The target is a DUF3224 domain-containing protein from Streptomyces.

Target sequence: MSDEVIGELRNTVNATRVVSVENDTVVLELSAAGTGQFLGQAVTDFGTHVSTRYLDGTESASAQIVITSESGQGQLVLVGSATGEVGAGGTVTFKGMVTARAPEGPFAELNGKALLGESVVDPDGIAVHHYRRY

Starting minibinder sequence: MSEKKKAKAASFAQQLRQLLAELREKYGDGDGDDDSVYLNSDQYRRLNRLLYSLIERFQREVLQ

This is the structural model for those sequences.
Amino acid sequence: MSDEVIGELRNTVNATRVVSVENDTVVLELSAAGTGQFLGQAVTDFGTHVSTRYLDGTESASAQIVITSESGQGQLVLVGSATGEVGAGGTVTFKGMVTARAPEGPFAELNGKALLGESVVDPDGIAVHHYRRY
Amino acid sequence: MSEKKKAKAASFAQQLRQLLAELREKYGDGDGDDDSVYLNSDQYRRLNRLLYSLIERFQREVLQ
């Protein structure tokens, strides 16, 4: 487990589909896009998240995120899941793991690796994500 | 959980369903085949304010 942050993304939810509501849960499908850095490369990102939100203030989420270097030289795909807890003011803190796919280019050292992820998401849909090597 | 807390939890679940029904009426297309409701960024922020308010009340009144 490494405490070095190797990727940081700041992204914003720009579209939402309410998938279902049952008893004590809401399932949302969210599209988000943003920018950041990964392995020292400036990047853009976009992805789809499926969030299940429980009345008890816990959440679970899955994500598929495409990260592209701004030079156009590299692509990194992250797929994973996390659990979240709602805190003061509707800020949600997530912890989880993603698997990385980057068969070539500047992100290739991450291909087939697991990364730890931590995210903070505000009620406006602005999120900051930090990734570390597992 | 006591029967009183279970009744409160059921009431909150009903409030959640009512929230979705209101969103569907206001922002849905009214077909009825699919319960999906599509929200833009402002509507998403509104949903979050309502949902997290409901969650906070649930935590206080049911979970303590």
């Amino acid at each position: 487990m490494s405490d070095e942050v190797i990727g940081e993304l700041r992204n914003t939810v720009n579209a939402t589909r309410v998938v279902s509501v049952e008893n004590d849960t809401v399932v949302l499908e969210l599209s988000a896009a943003g920018t950041g850095q990964f392995l020292g490369q400036a990047v853009t990102d976009f992805g789809t998240h499926v969030s299940t939100r429980y009345l008890d203030g816990t959440e679970s989420a899955s994500a598929q995120i495409v990260i592209t270097s701004e030079s156009g030289q590299g692509q990194l795909v992250l797929v994973g899941s996390a659990t979240g807890e709602v805190g003061a003011g509707g800020t949600v803190t997530f912890k989880g793991m993603v698997t990385a796919r980057a068969p070539e280019g500047p992100f290739a050292e991450l291909n087939g690796k697991a990364l730890l992820g931590e995210s903070v998401v505000d009620p406006d849909g602005i999120a900051v994500h930090h990734y570390r090597r597992y | 959980m006591s029967e009183k807390k279970k009744a409160k939890a059921a009431s909150f679940a009903q409030q959640l369903r009512q929230l979705l029904a209101e969103l569907r009426e206001k922002y849905g297309d009214g077909d009825g085949d699919d319960d999906s409701v599509y929200l833009n960024s402002d509507q998403y922020r509104r949903l979050n304010r309502l949902l997290y308010s409901l969650i906070e009340r649930f935590q206080r009144e049911v979970l303590q």

All structures and binding changes described here are predicted, not measured.

The first round tests S11Q+L39V. Binder S11 has no lasting contact with the target, while L39, on the binder's strand, pairs its backbone with target T16 and rests against T16 and V18. Taken together, the mutations appear to disfavor predicted binding, and the starting sequence remains the working design. Q11 finds no partner. V39 keeps the backbone bond but loses V18, and binder V37, L47 and L51 also shed contacts, suggesting that valine is too short to fill this space.

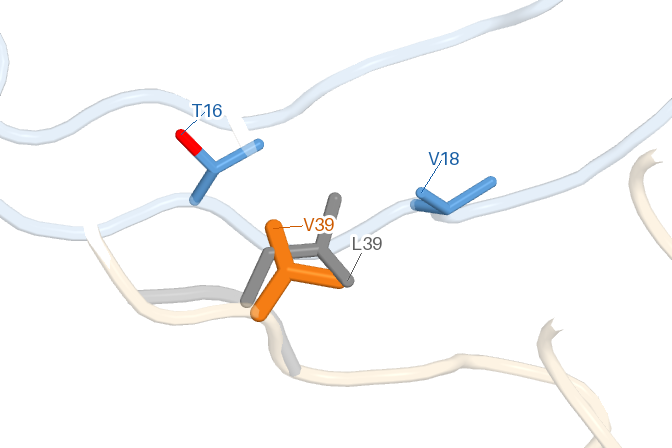
L39V beside target T16 and V18, with the old side chain gray, the new one orange and target residues blue. These views use one predicted model apiece and draw its polar contacts as dashes; some don't hold up in repeat predictions, and the text doesn't count them.

Next comes L16I+L47Q. Binder L16, in the first helix, lies among target V21, D24, T25, V26 and L55; L47, in the second, meets target L28. It would seem that the pair leaves predicted affinity far lower, and it is discarded. The variant cannot be placed reliably on the target, so its contacts are unknown. Isoleucine's early branch may fit poorly, or glutamine's amide may resist burial against a leucine.

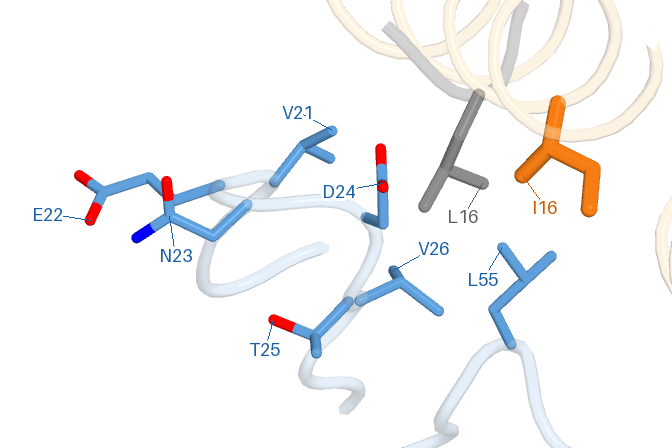
L16I with target V21, D24, T25, V26 and L55.

In V37W+L63N, binder V37 starts out backbone-bonded to target V18 and touching its side chain, while L63 leans on target D56. The variant's modelled engagement likely fades sharply, and it is set aside. W37 keeps its hold on V18, but N63 lets go of the target, and binder L16 loses target D24 and T25. The bulky indole may displace the first helix, though the loss at position 63 could matter too.

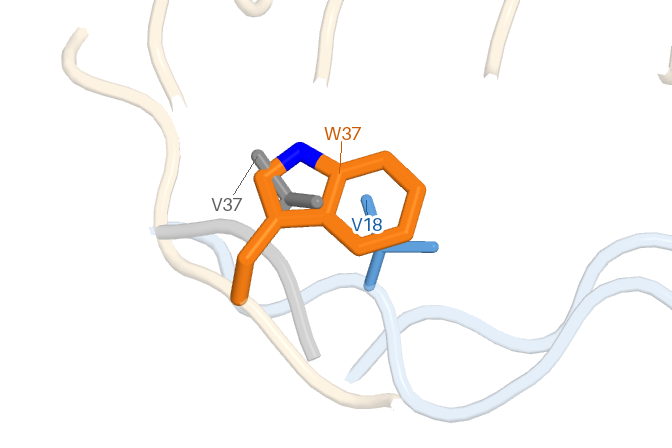
V37W next to target V18.

The following round is Y38D+S41P. Binder Y38 lies against target R17, and S41 only grazes target V13 and N14. The predicted binding outlook is positive, and this becomes the working design. P41 settles against N14, while D38 makes only light contact with T16 and R17. An acid near arginine could offer charge attraction, and proline may steady the start of the second helix; either could account for the gain.

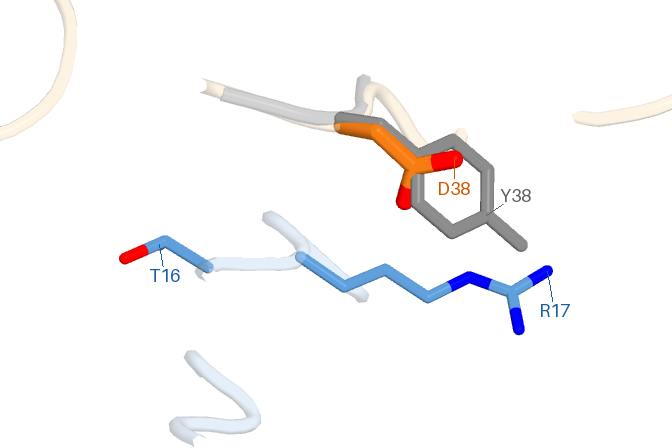
Y38D with target T16 and R17.

Consider A13Y+Y44H. Binder A13 brushes target N23 and L55, while Y44 covers target V13, T16 and L30 and hydrogen-bonds to R53. The pair tends to leave predicted binding alone and is not adopted. Y13 spreads over N23, D24 and L55, whereas H44 retreats to T16, forming a hydrogen bond there. A gain at one site may offset a loss at the other, or histidine may be a passable substitute.

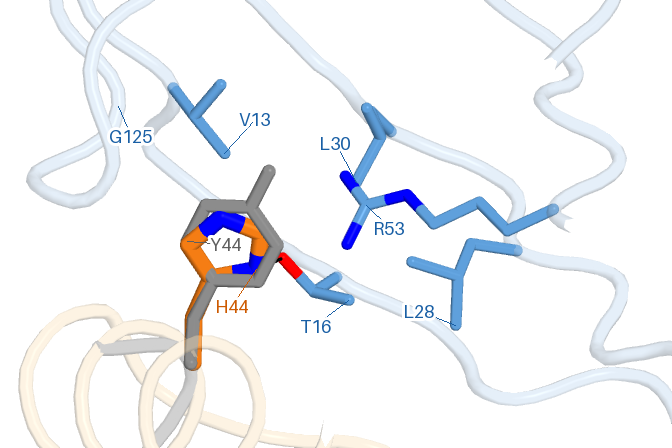
Y44H among target V13, T16, L30 and R53.

F12L+N48F alters binder F12, which skims target L55, and N48, which hydrogen-bonds to target R53 and the backbone of P123. Together they appear to disfavor predicted binding strongly, and both are dropped. L12 remains peripheral. F48 touches P123 but cannot form the amide's bonds, and binder Y52 loses its own to target R53 and E59. The ring probably disrupts a shared polar network.

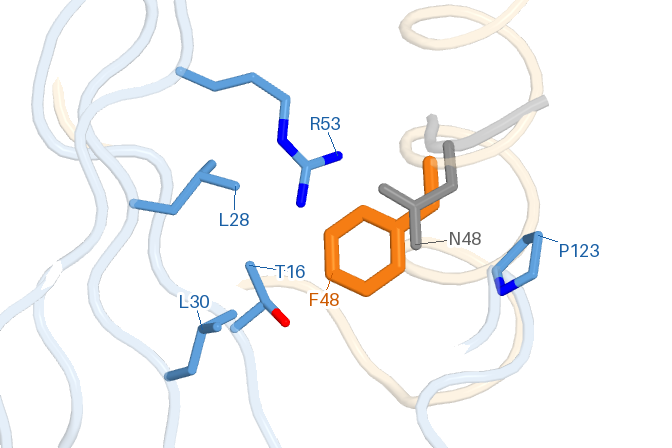
N48F near target R53 and P123.

R24L+Y44F replaces binder R24, which has no regular target partner, and removes the hydroxyl that links Y44 to target R53. It would seem that expected affinity ends up much lower, so the working design stands. L24 is also unengaged. F44 retains V13, T16 and L30, but its bond to R53 is gone, as are binder Y52's bonds to R53 and E59. A polar group on this ring seems valuable, although R24L could do separate harm within the binder.

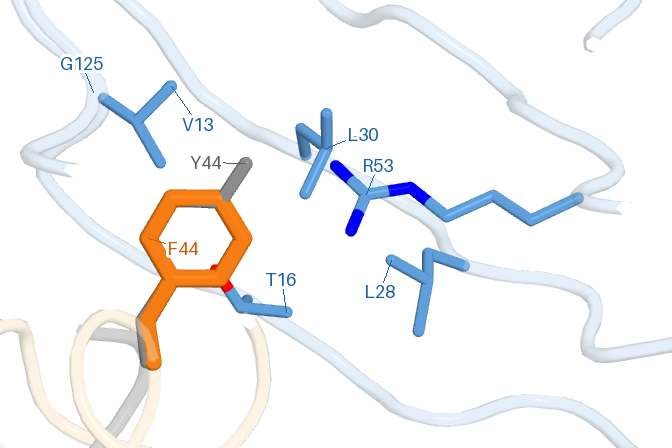
Y44F with target V13, T16, L30 and R53.

Y44W+Y52N changes both tyrosines that bond to target R53. Binder Y52 also bonds to target E59 and lies across V86, G90, V92 and P123. Modelled engagement likely fades a great deal, and neither mutation is kept. W44 shifts toward target L28, giving up V13 and R53, and N52 touches only G90. Indole apparently cannot copy tyrosine's geometry, while asparagine seems too short to span the site.

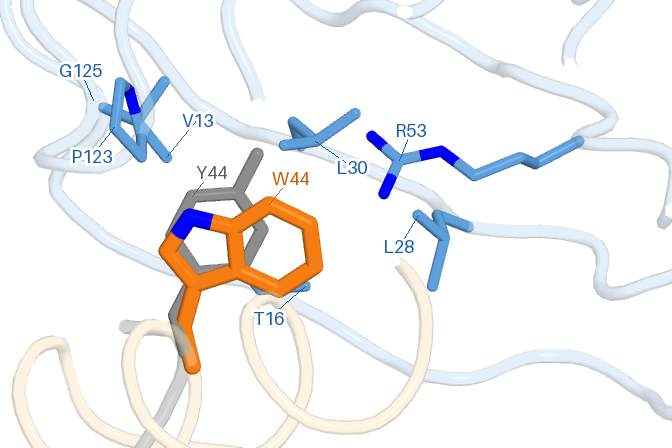
Y44W among target V13, T16, L28, L30 and R53.

A13I+L47F enlarges binder A13, at the fringe of target N23 and L55, and L47, which sits against target L28. The computed outlook for binding is favorable, and both mutations join the working design. I13 now nestles against N23 and D24, and F47 keeps L28. Larger nonpolar side chains plausibly fill the interface more snugly, though their separate contributions are unknown.

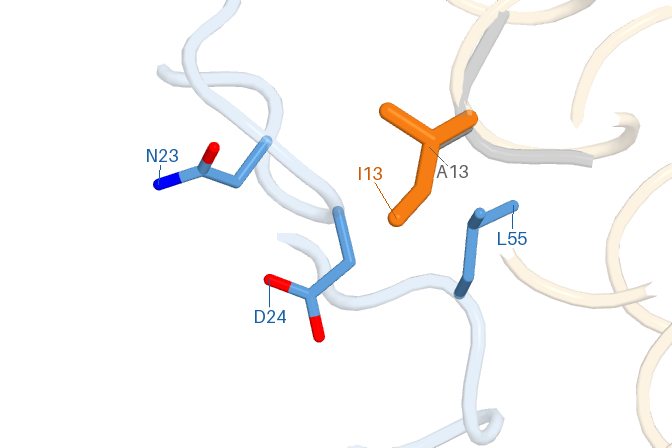
A13I beside target N23, D24 and L55.

Now consider R17Q+Q59R. The binder's R17 glances off target V21 and N23, and its Q59 touches target D56 and bonds to that residue's backbone. The pair tends to leave predicted binding where it was and is not carried forward. Q17 contacts V21 and bonds to the N23 backbone; R59 keeps the D56 bond, reaches V86 and forms a salt bridge with E85. Such polar additions may only repay the cost of shedding water and ordering flexible side chains.

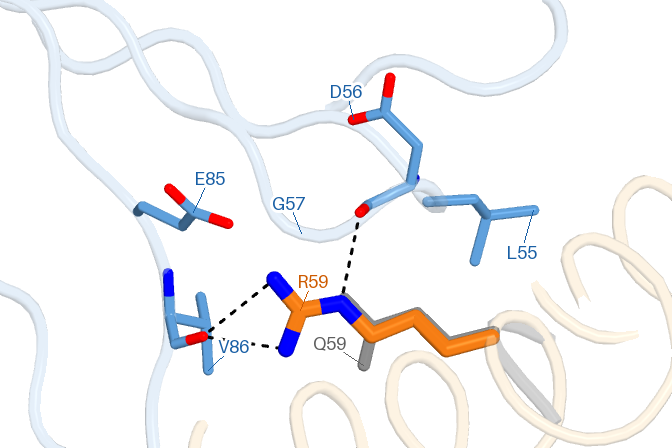
Q59R with target D56, E85 and V86.

P41K+N48D replaces binder P41, which rests on target N14, and N48, the link between target R53 and P123. Taken as a pair, they appear to disfavor computed binding heavily and are rejected. K41 makes only glancing contacts. D48 forms a salt bridge with R53 but loses P123, plausibly because a carboxylate cannot donate a hydrogen bond to a backbone carbonyl. Losing the proline may add to the cost.

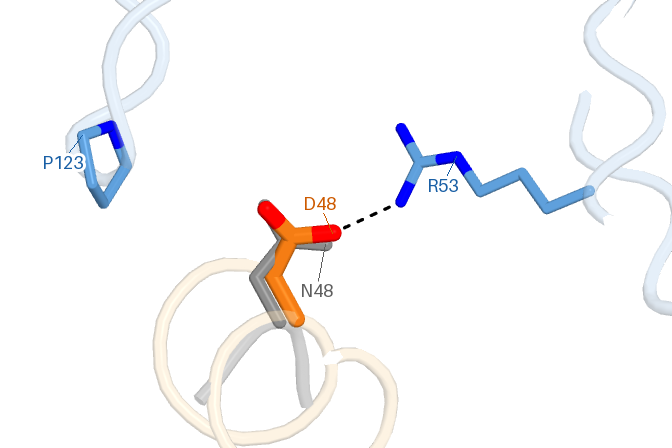
N48D with target R53 and P123.

Y44S+I55N shrinks binder Y44, with its reach across target V13, T16, L30 and R53, and makes a polar residue of binder I55, which meets target L55. It would seem that predicted affinity falls far, leaving the working design unchanged. S44 offers just a hydrogen bond to T16, and N55 hardly engages anything. H44 made a bond to T16 without a net penalty, so the missing ring, the lost nonpolar contact at position 55, or both may be responsible.

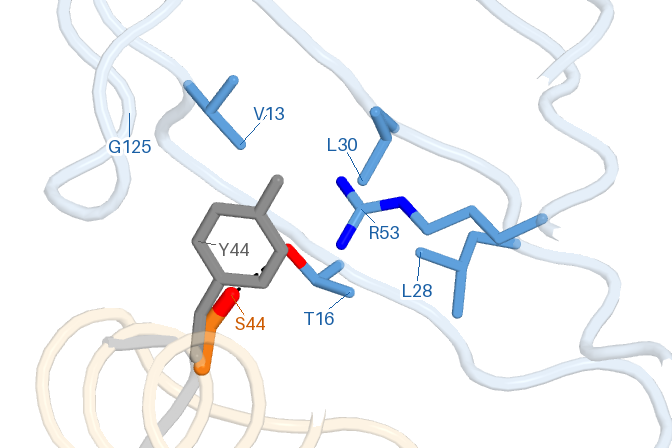
Y44S among target V13, T16, L30 and R53.

D38Y+F47L restores two starting residues. In the current model, binder D38 forms a salt bridge with target R17, and F47 lies against target L28. Predicted engagement likely fades, so D38 and F47 stay. Y38 leans on R17 without complementing its charge, and L47 still reaches L28 with a smaller side chain. At least one of the adopted residues therefore seems useful, but the paired reversal cannot say which.

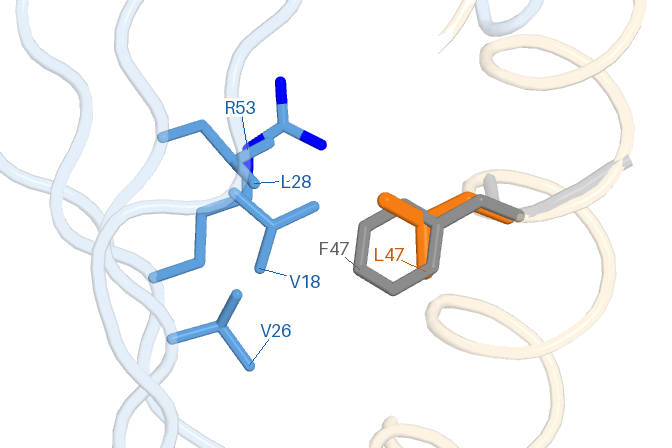
F47L near target V18, V26, L28 and R53.

In L39T+Y52L, binder L39 begins against target T16 and V18, and Y52 bonds to target R53 and E59 while covering V86, G90 and V92. The predicted binding outlook is strongly negative, and the pair is abandoned. No trustworthy bound arrangement emerges. Threonine, like valine earlier, may be too short at position 39, and leucine cannot supply tyrosine's hydrogen bonds.

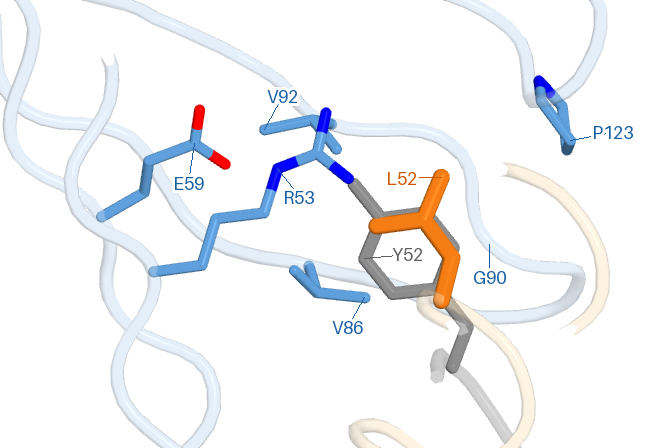
Y52L with target R53, E59, V86, G90 and V92.

Consider next L51H+L63F, where binder L51 lies along target R53 and L63 touches target D56. The pair tends to worsen predicted binding and is left behind. H51 adds a hydrogen bond to R53 and contact with V26, and F63 stays on D56. However, binder L16 loses target D24 and V26, and I13 trades N23 for V21. The new bond may come at the price of a less well seated first helix.

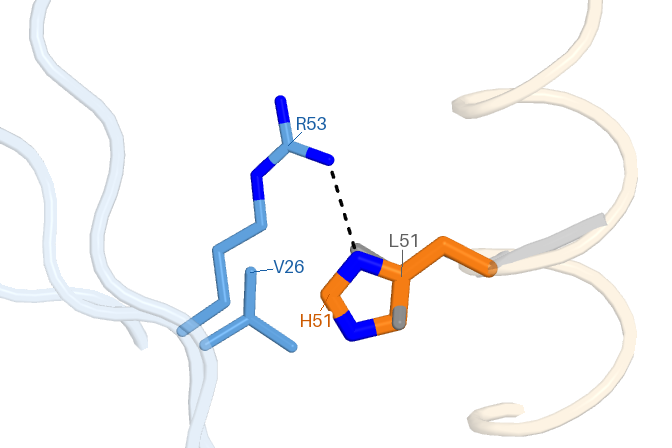
L51H beside target V26 and R53.

R17P+L20V changes the first helix, where the binder's R17 is loosely near target V21 and N23, and L20 contacts target V18 and V21. Jointly, the mutations appear binding-neutral in the prediction, and the working design is retained. P17 touches V21, V20 keeps both of leucine's partners, and small gains and losses occur elsewhere. Proline usually strains a helix, and the contacts do not explain why it is tolerated here.

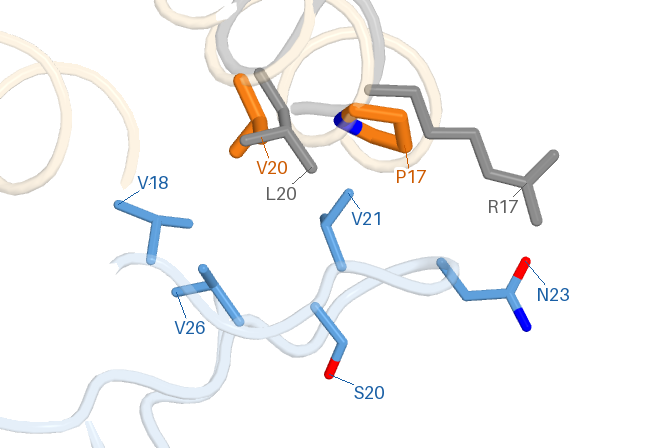
L20V and R17P with target V18, V21 and N23.

F47R+L63Y replaces binder F47, against target L28, and L63, against target D56. It would seem that modelled affinity is left far lower, and neither is adopted. The complex is too uncertain for its contacts to be read. Arginine would bring a charge to a nonpolar patch close to target R53, a plausible cause, though Y63 may contribute.

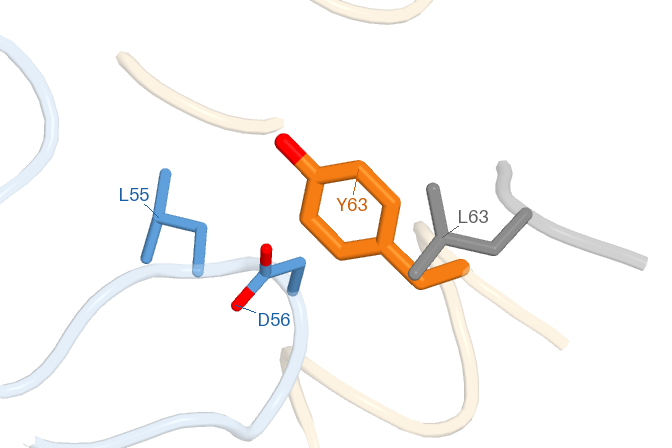
L63Y near target L55 and D56.

I13S+Y52T trims binder I13, which touches target N23 and D24, and Y52, which joins target R53 and E59 to the surface around V86. Expected engagement likely fades, and the working design holds. S13 hydrogen-bonds to D24, while T52 keeps only G90. Threonine's hydroxyl probably sits too near the backbone to replace tyrosine's. The contacts leave unclear why this decline is milder than those involving N52 or L52.

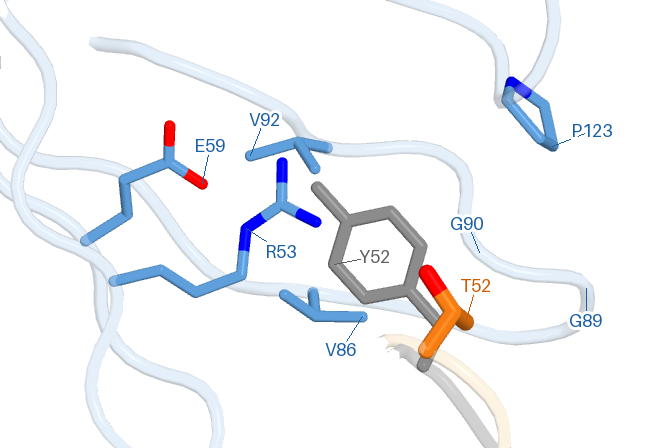
Y52T with target R53, E59, V86, G90 and V92.

R45L+F47H alters binder R45, which lies against target D124, and F47, the partner of target L28. The predicted binding outlook is sharply negative, and the pair is not kept. The modelling gives no dependable placement. Leucine would remove a positive charge beside an acid, and histidine would put a polar ring on a nonpolar patch; either could be costly.

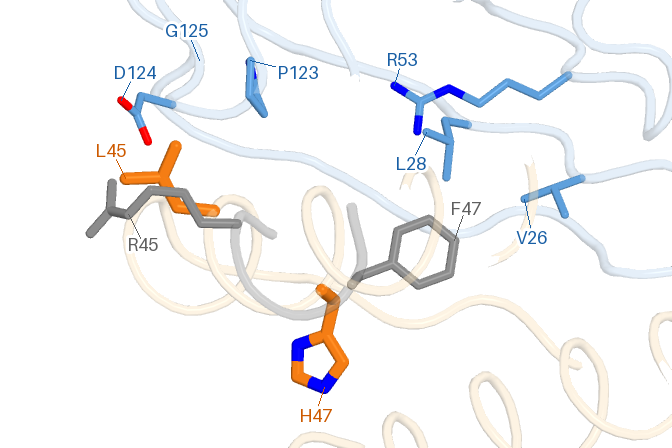
R45L and F47H with target L28, R53 and D124.

The best design overall carries A13I+Y38D+S41P+L47F. It has a confidently modelled interface and is predicted to bind far better than the starting design.

Final sequence: MSEKKKAKAASFIQQLRQLLAELREKYGDGDGDDDSVDLNPDQYRRFNRLLYSLIERFQREVLQ

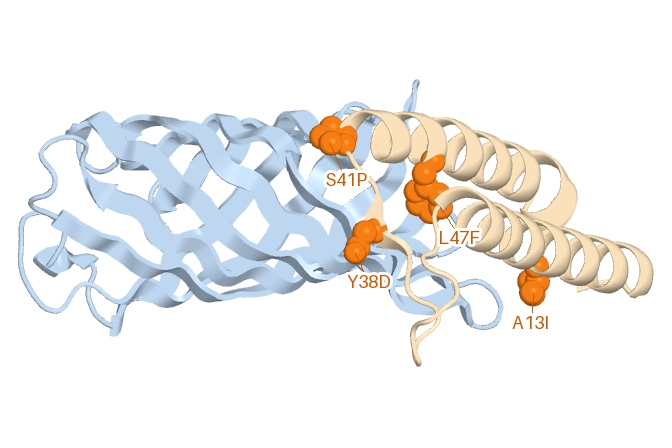
The final complex, with the target pale blue, the binder pale orange and the side chains that differ from the start shown as orange spheres.

The predictions favor a binder that pairs a short strand with the target and flanks it with closely fitted helices, although paired mutations make each single-position preference an inference. Binder V37 and L39 supply backbone bonds to target V18 and T16, with leucine preferred to shorter side chains at 39. An acid at 38 complements target R17, and proline at 41 suits N14. Nonpolar residues carry much of the rest: I13 and L16 at the target's N23–V26 stretch, L20 at V18 and V21, F47 at L28, and L54, I55 and F58 around target L55.

Around target R53, the predictions favor precise polar chemistry: tyrosine at binder position 44, with histidine possibly tolerated, an amide at 48 that also reaches the P123 backbone, and tyrosine at 52 that also reaches E59. Binder positions 17, 20 and 59 appear more forgiving. The changes to avoid are polar or charged residues at 47, great bulk at 37, loss of either tyrosine's polar ring, and new hydrogen bonds or salt bridges gained at the expense of the existing fit.